Side-chain replacements in a minibinder against a Pelotomaculum ThiS family protein

A tyrosine on a strand of the target, a ThiS family protein from Pelotomaculum, lay at the heart of the modelled site, with nonpolar neighbours and several basic residues around it. All structures and all verdicts on binding came from computation, not measurement.

Target sequence: MGSEPASPITVKFKSYVTPSEHVEGFESGKEFPLKLRAAITLEELVQQLFSKNRNHIGFKVVNGKVVKDKVLSDGDLIEIYRLMGGG

Starting binder, 90 residues: PISVFEFLIQNVNDPKQKKLLREFTEYRSGAQDLEEVLDSLETLENSLDQILEENEEDEEEDEEIEQVKELKASVKRMREMVEKAKKRKQ

Predicted structure:
Amino acid sequence: MGSEPASPITVKFKSYVTPSEHVEGFESGKEFPLKLRAAITLEELVQQLFSKNRNHIGFKVVNGKVVKDKVLSDGDLIEIYRLMGGG
Amino acid sequence: PISVFEFLIQNVNDPKQKKLLREFTEYRSGAQDLEEVLDSLETLENSLDQILEENEEDEEEDEEIEQVKELKASVKRMREMVEKAKKRKQ
């Protein structure tokens, strides 16, 4: 399942949670293109970008669907939303 | 510099709403006036409406769907607070 050729994909990324890692071009609530390796999952991306504040994420949306995880595809629209009511 | 969300935090009595506003002010970049804040909140509320509509036939008791609904309710309350603040500032 993760043995596909290493062709990069480009996703559209929008987050209301600021990544703990530096992400060039990021602005809160603004969509921007993000290049990723093939077969990366949403959870892997979250672990890479939000390594120190993953607990701030409440829910994630891919192409309008609320998901827990997904193997990302070229052109996917990813939206990260803030956890509500948590400490 | 103090942001408009920090101003609103001081005018909200509900601890949950204060925490929500603080979280938005910490992660909202570029917004420096009430009109920009209102625009952002309206955009966010519309996005949440679309998400709920798209996921209408999914599990009703899904924890993530509950969080979408909770965020929408909070965004609506924040928009109302900013509208009030805008009126008083004028």

Binder helices 3 and 4 covered that tyrosine, Y81, along with target F59, V61 and V66, while helix 2 reached target R82 and M84. Each variant was made from the current lead, initially the starting design, and compared with it. All replacements were in the binder.

1. N55R replaced a helix 3 asparagine that hydrogen-bonded to the backbone of target G64 and V66 and lay against K65 and V66. The variant was predicted to bind far worse and was dropped. It could not be placed reliably on the target. Arginine was probably too long to reproduce the bonds made by the short amide.

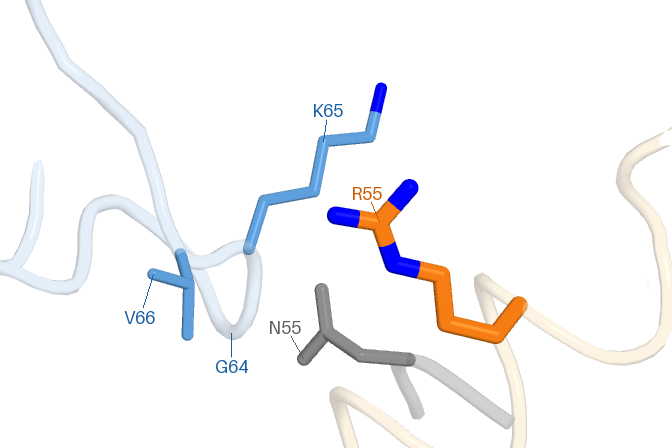
N55R beside target G64, K65 and V66, with the old side chain gray, the new one orange and target residues blue. In every panel, a dashed line is a polar contact in that particular model; some don't hold up in repeat predictions, and the text doesn't count them.

2. K19R exchanged a helix 2 lysine that rested on target G87. The result was a better predicted binder and became the current lead. The arginine had no lasting contact with the target, so the contacts did not explain the gain.

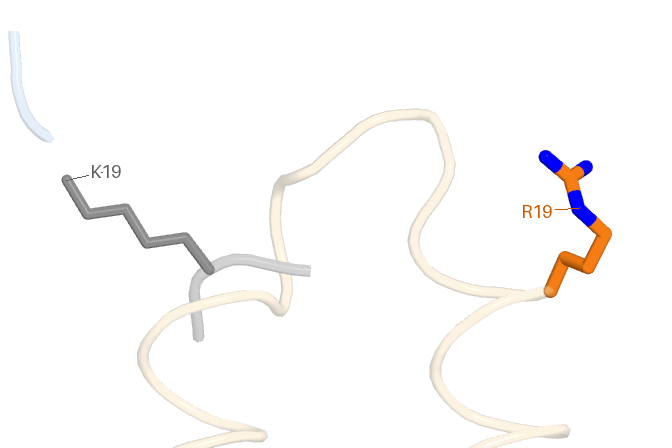
K19R, with the old binder laid onto the new pose and no target residue near enough to draw.

3. F5N+L44W+D58E altered a helix 1 phenylalanine touching target Y16, a helix 3 leucine touching target Y16 and Y81, and a loop aspartate with no stable partner. The combination was predicted to weaken binding and was discarded. Binder N5 lost contact, W44 kept only target Y16, and E58 grazed target K65. Reduced packing on the tyrosines may have contributed, but no replacement could be singled out.

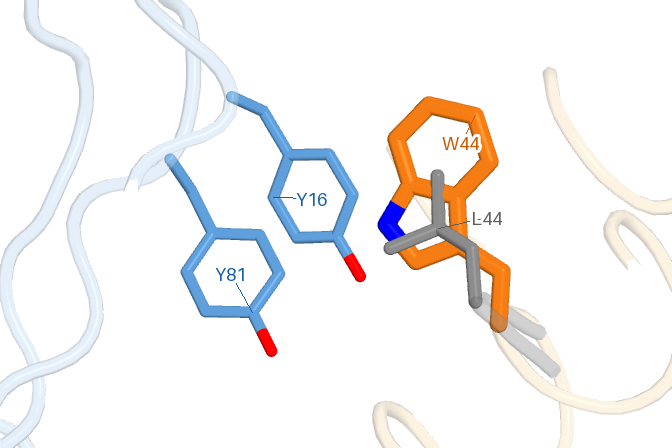
L44W with target Y16 and Y81.

4. L44Q+Q50R+E61F changed the same leucine beside target Y16 and Y81, plus a helix 3 glutamine and a loop glutamate that did not engage the target. This variant was superior by the score, and all three replacements were carried forward. The pose shifted: binder Q44 retained target Y16, R50 stayed free, and F61 settled against target V66, V67 and K68. New nonpolar packing on that target loop was a plausible cause, although its effect was not isolated.

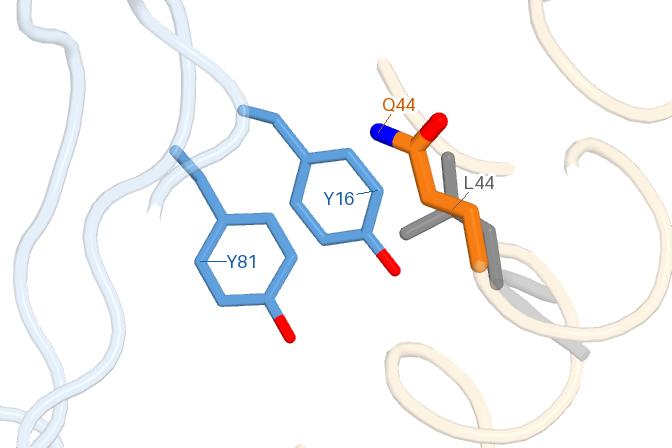
L44Q with target Y16 and Y81.

5. K16N+Y27S+S40G replaced a helix 2 lysine on target G85, a helix 2 tyrosine on target Y16, T18 and S28, and a helix 3 serine outside the interface. Predicted binding was about the same, and the current lead stood. Binder N16 brushed target M84 and G85, S27 hydrogen-bonded to the backbone of target S28, and G40 made no contact. Binder R28 also approached the like charge of target K30. The new bond may have offset the lost ring packing.

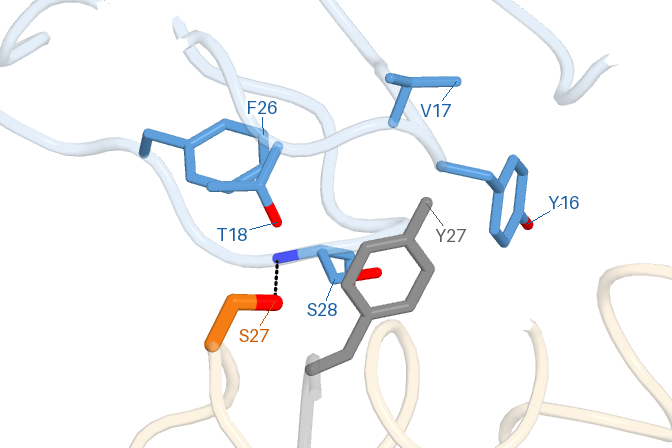
Y27S with target Y16, V17, T18, F26 and S28.

6. F61L shrank the loop residue that covered target V66, V67 and K68. It was predicted to be tolerated, without a gain, and was not kept. Leucine reached only target V66, suggesting that a nonpolar contact there sufficed and an aromatic ring was optional.

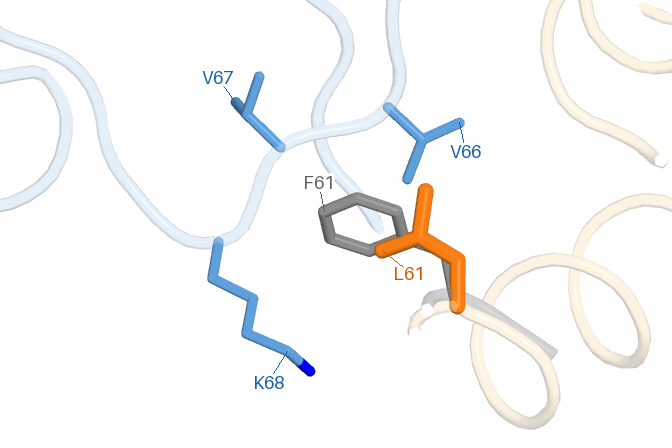
F61L with target V66, V67 and K68.

7. L20I+E70M+M78A changed two residues touching target M84, on helices 2 and 4, and a helix 4 methionine away from the target. The variant was predicted to bind about as well as the current lead, which stayed. Binder I20 lost target M84, M70 kept it, and A78 remained uninvolved. Binder Q67 left target G58 to lie against M84 and hydrogen-bond to its backbone, so contacts seemed to have been redistributed with little net effect.

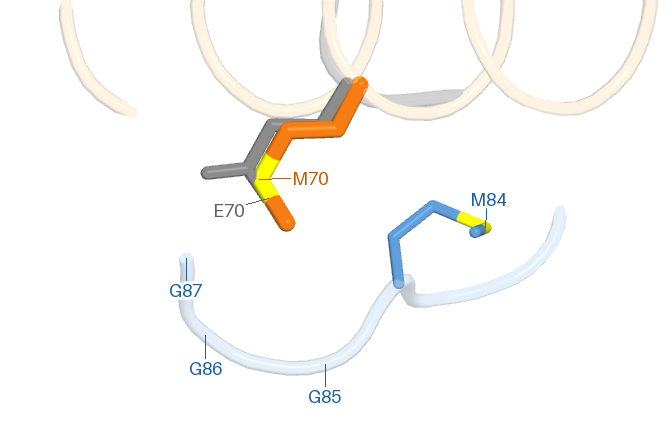
E70M with target M84, G85, G86 and G87.

8. N13K+R19G+F61M replaced a loop asparagine with no target partner, the helix 2 arginine now near target R82, and the phenylalanine on target V66, V67 and K68. The prediction hardly moved, and none was retained. Binder K13 and G19 made no persistent contact, while M61 preserved the phenylalanine's contacts, consistent with a flexible nonpolar chain standing in for the ring.

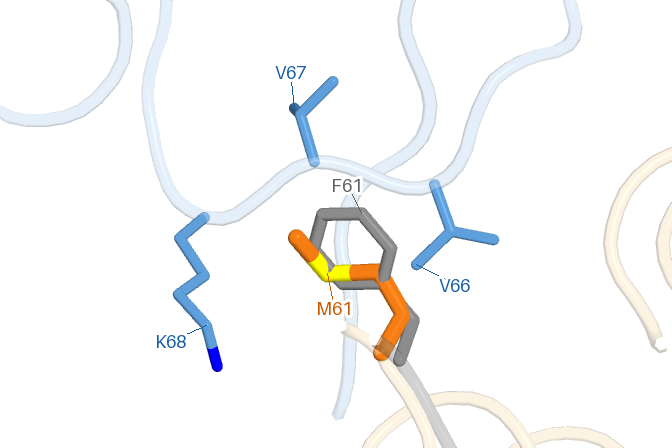
F61M with target V66, V67 and K68.

9. L20K+E23D+E54I altered the leucine on target M84, a helix 2 glutamate salt-bridged to target R82, and a helix 3 glutamate with a backbone hydrogen bond to target K65. Neither superior nor inferior by the score, the variant was set aside. Binder K20 still lay on target M84, D23 touched target R82 and made a backbone hydrogen bond to it, and I54 met target G64 and K65. These contacts possibly compensated for those lost.

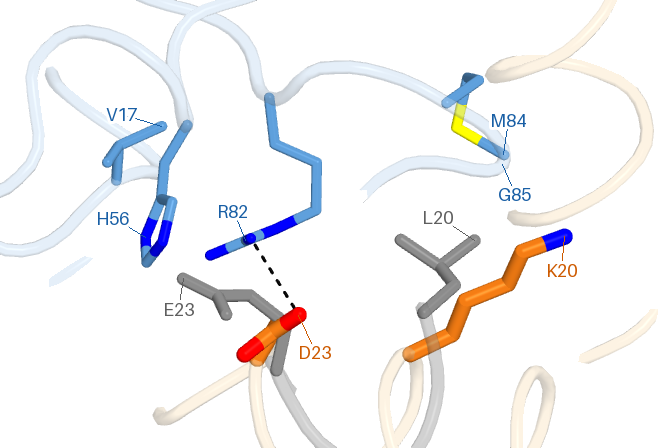
E23D and L20K with target V17, H56, R82, M84 and G85.

10. E23D alone shortened the acid paired with target R82. Predicted binding was essentially unchanged, and the glutamate stayed. Aspartate kept the salt bridge and also leaned on the target arginine, whose flexible side chain could presumably accommodate either length.

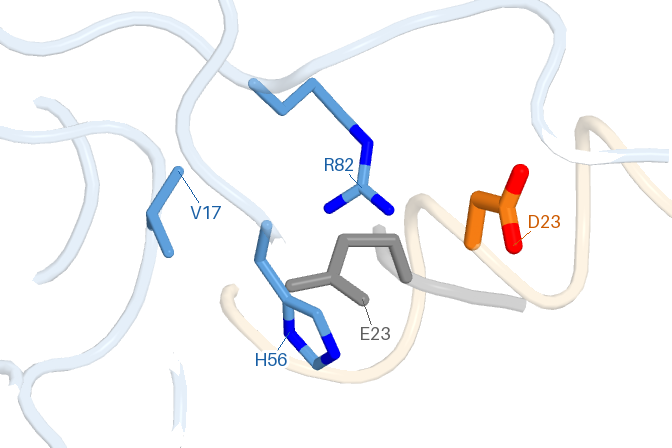
E23D with target V17, H56 and R82.

11. I51E put an acid in place of the helix 3 isoleucine seated on target V61 and Y81. It was predicted to be severely damaging and was rejected. No dependable pose emerged. The likely reason was the cost of stripping water from a carboxylate on a nonpolar patch, added to the loss of isoleucine's packing.

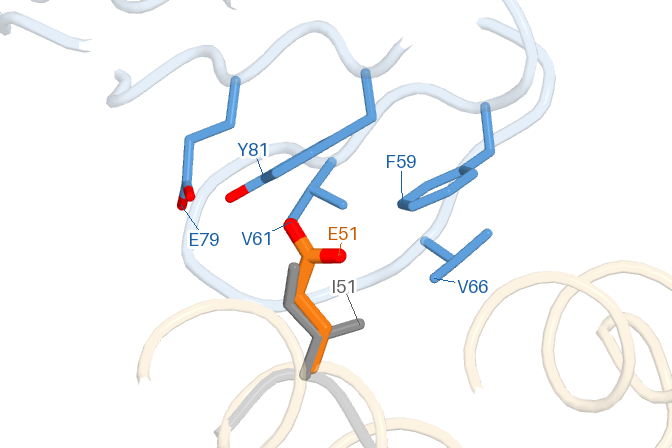
I51E laid onto the earlier design's pose, with target F59, V61, V66, E79 and Y81.

12. Q44I+N55M+L71W replaced the glutamine on target Y16, the asparagine bonded to the backbone of target G64 and V66, and a helix 4 leucine on target F59, Y81 and M84. This was a far poorer predicted binder and was abandoned. Its placement was too uncertain to assign contacts. Loss of the asparagine's hydrogen bonds could have sufficed, as N55R suggested, although the bulky tryptophan or the isoleucine may also have contributed.

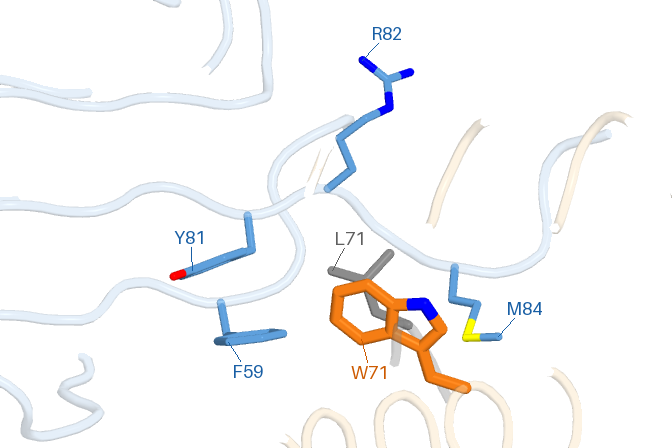
L71W with target F59, Y81, R82 and M84.

13. R19E reversed the charge of the helix 2 residue near target R82. The replacement was predicted to be neutral and was not adopted. Glutamate formed no stable contact, and the like-charge pairing it removed had apparently cost little.

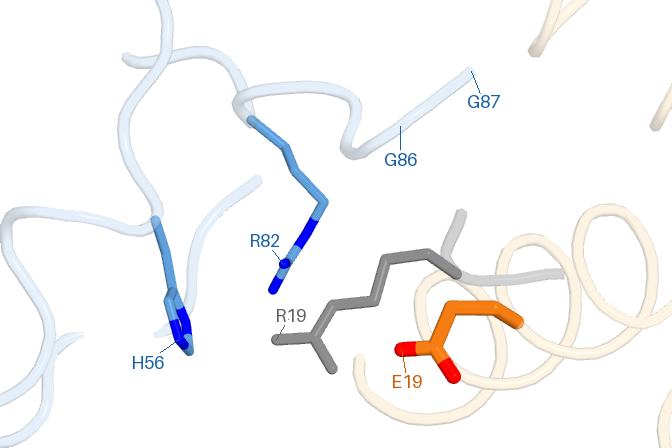
R19E with target H56, R82, G86 and G87.

14. K16Y+E23Y+E70N changed the lysine on target G85, the glutamate bridged to target R82 and the helix 4 glutamate on target M84. The set was predicted to be tolerated but did not displace the current lead. Binder positions 16 and 70 lost contact, while Y23 made a backbone hydrogen bond to target R82 and rested on M84. The salt bridge thus appeared replaceable.

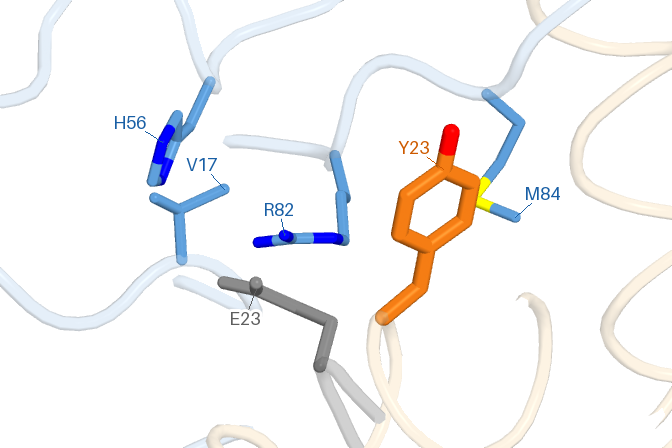
E23Y with target V17, H56, R82 and M84.

15. K16E+Y27W+L71A replaced that same lysine, the tyrosine on target Y16, T18 and S28, and the leucine on target F59, Y81 and M84. The variant was predicted to bind worse and was dropped. Binder E16 and W27 held no contact, A71 only skimmed target F59 and M84, and binder E64 lost target F59. Because other changes at positions 16 and 27 had been tolerated, the missing leucine bulk was the likeliest cause, though this was not tested alone.

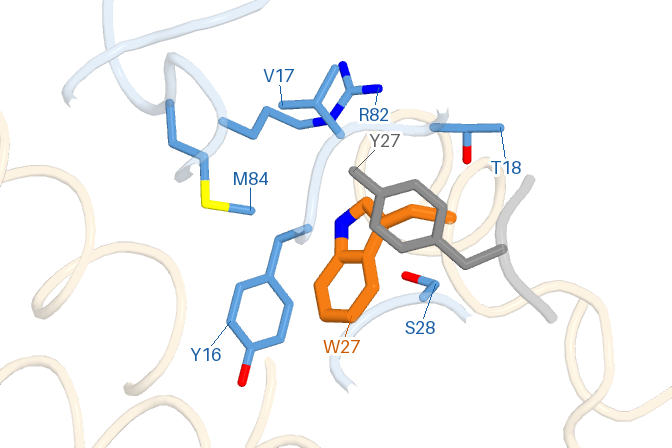
Y27W with target Y16, V17, T18, S28, R82 and M84.

16. D33S+S47D+V68A altered a loop aspartate clear of the target, a helix 3 serine hydrogen-bonded to target K14, and a helix 4 valine on target F59. Together they were predicted to strengthen binding, and the variant became the current lead. Binder D47 formed a salt bridge with target K14, hydrogen-bonded to Y16 and lay against Y81, despite the nearby acid E79. Binder S33 stayed free and A68 still touched target F59, which gained binder I51 and lost L71. Binder R50 neared the like charge of target K14. The aspartate's polar network was the most plausible benefit, but was not separated from the other changes.

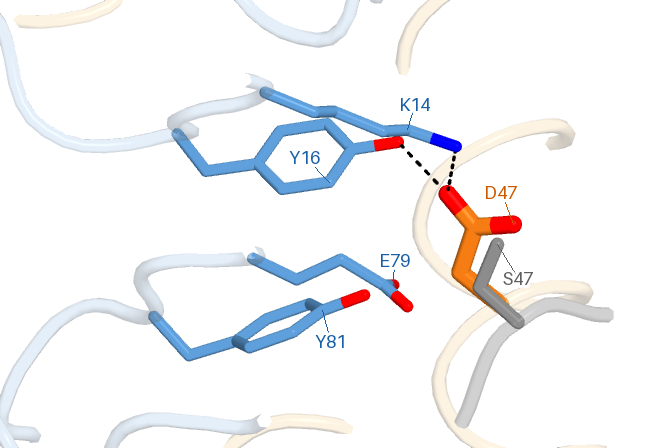
S47D with target K14, Y16, E79 and Y81.

17. F5Y added a hydroxyl to the helix 1 phenylalanine, which by then had no regular target contact. The variant was an equivalent predicted binder and was not kept. Binder Q67 picked up target L83, but the tyrosine itself stayed off the interface, probably explaining the lack of effect.

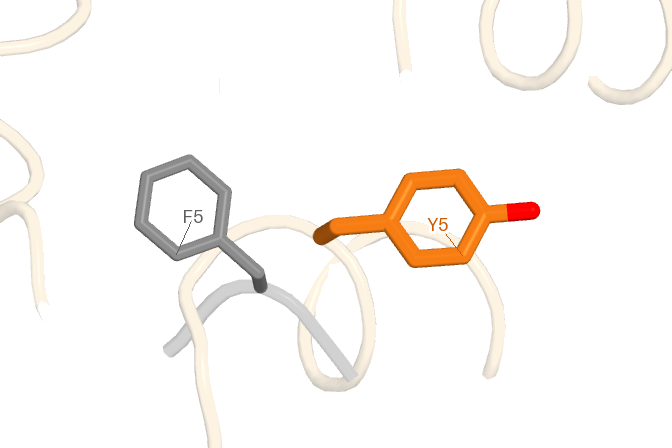
F5Y, with no target residue near enough to draw.

The best design overall was variant 16, which carried K19R+D33S+L44Q+S47D+Q50R+E61F+V68A. It was predicted to bind far better than the starting design, and its interface was modelled with confidence.

Final sequence: PISVFEFLIQNVNDPKQKRLLREFTEYRSGAQSLEEVLDSLETQENDLDRILEENEEDEEFDEEIEQAKELKASVKRMREMVEKAKKRKQ

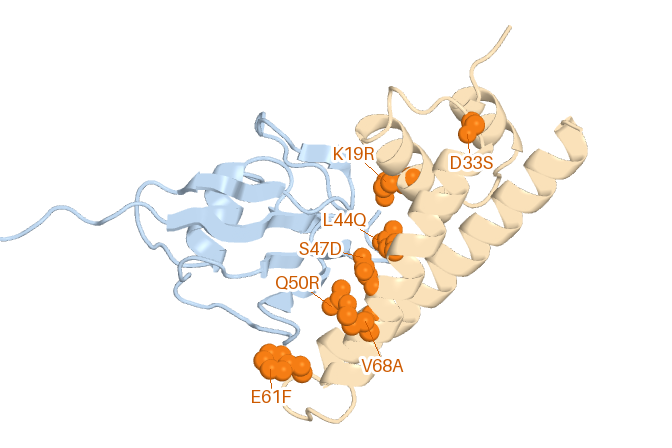
The final complex, with the target pale blue, the binder pale orange and side chains differing from the start as orange spheres.

The predictions favored an interface carried by binder helices 3 and 4. At its centre were nonpolar side chains: I51 on target F59, V61 and Y81, L48 on target Y81, and L71 on target Y81 and M84. On one side, they favored asparagine at binder position 55, bonded to the backbone of target G64 and V66, and a nonpolar residue at position 61 against target V66, where phenylalanine, leucine and methionine fared alike. On the other, the best design placed an aspartate at position 47 beside target K14 and Y16.

Salt bridges from binder E23, R50 and E64 to target R82, E79 and K68, respectively, completed the site, although position 23 accepted other side chains, as did much of the contact face of helix 2. The changes to avoid, by these predictions, were an acid at binder position 51, a long side chain in place of N55 and, less certainly, a much smaller or much larger residue in place of L71.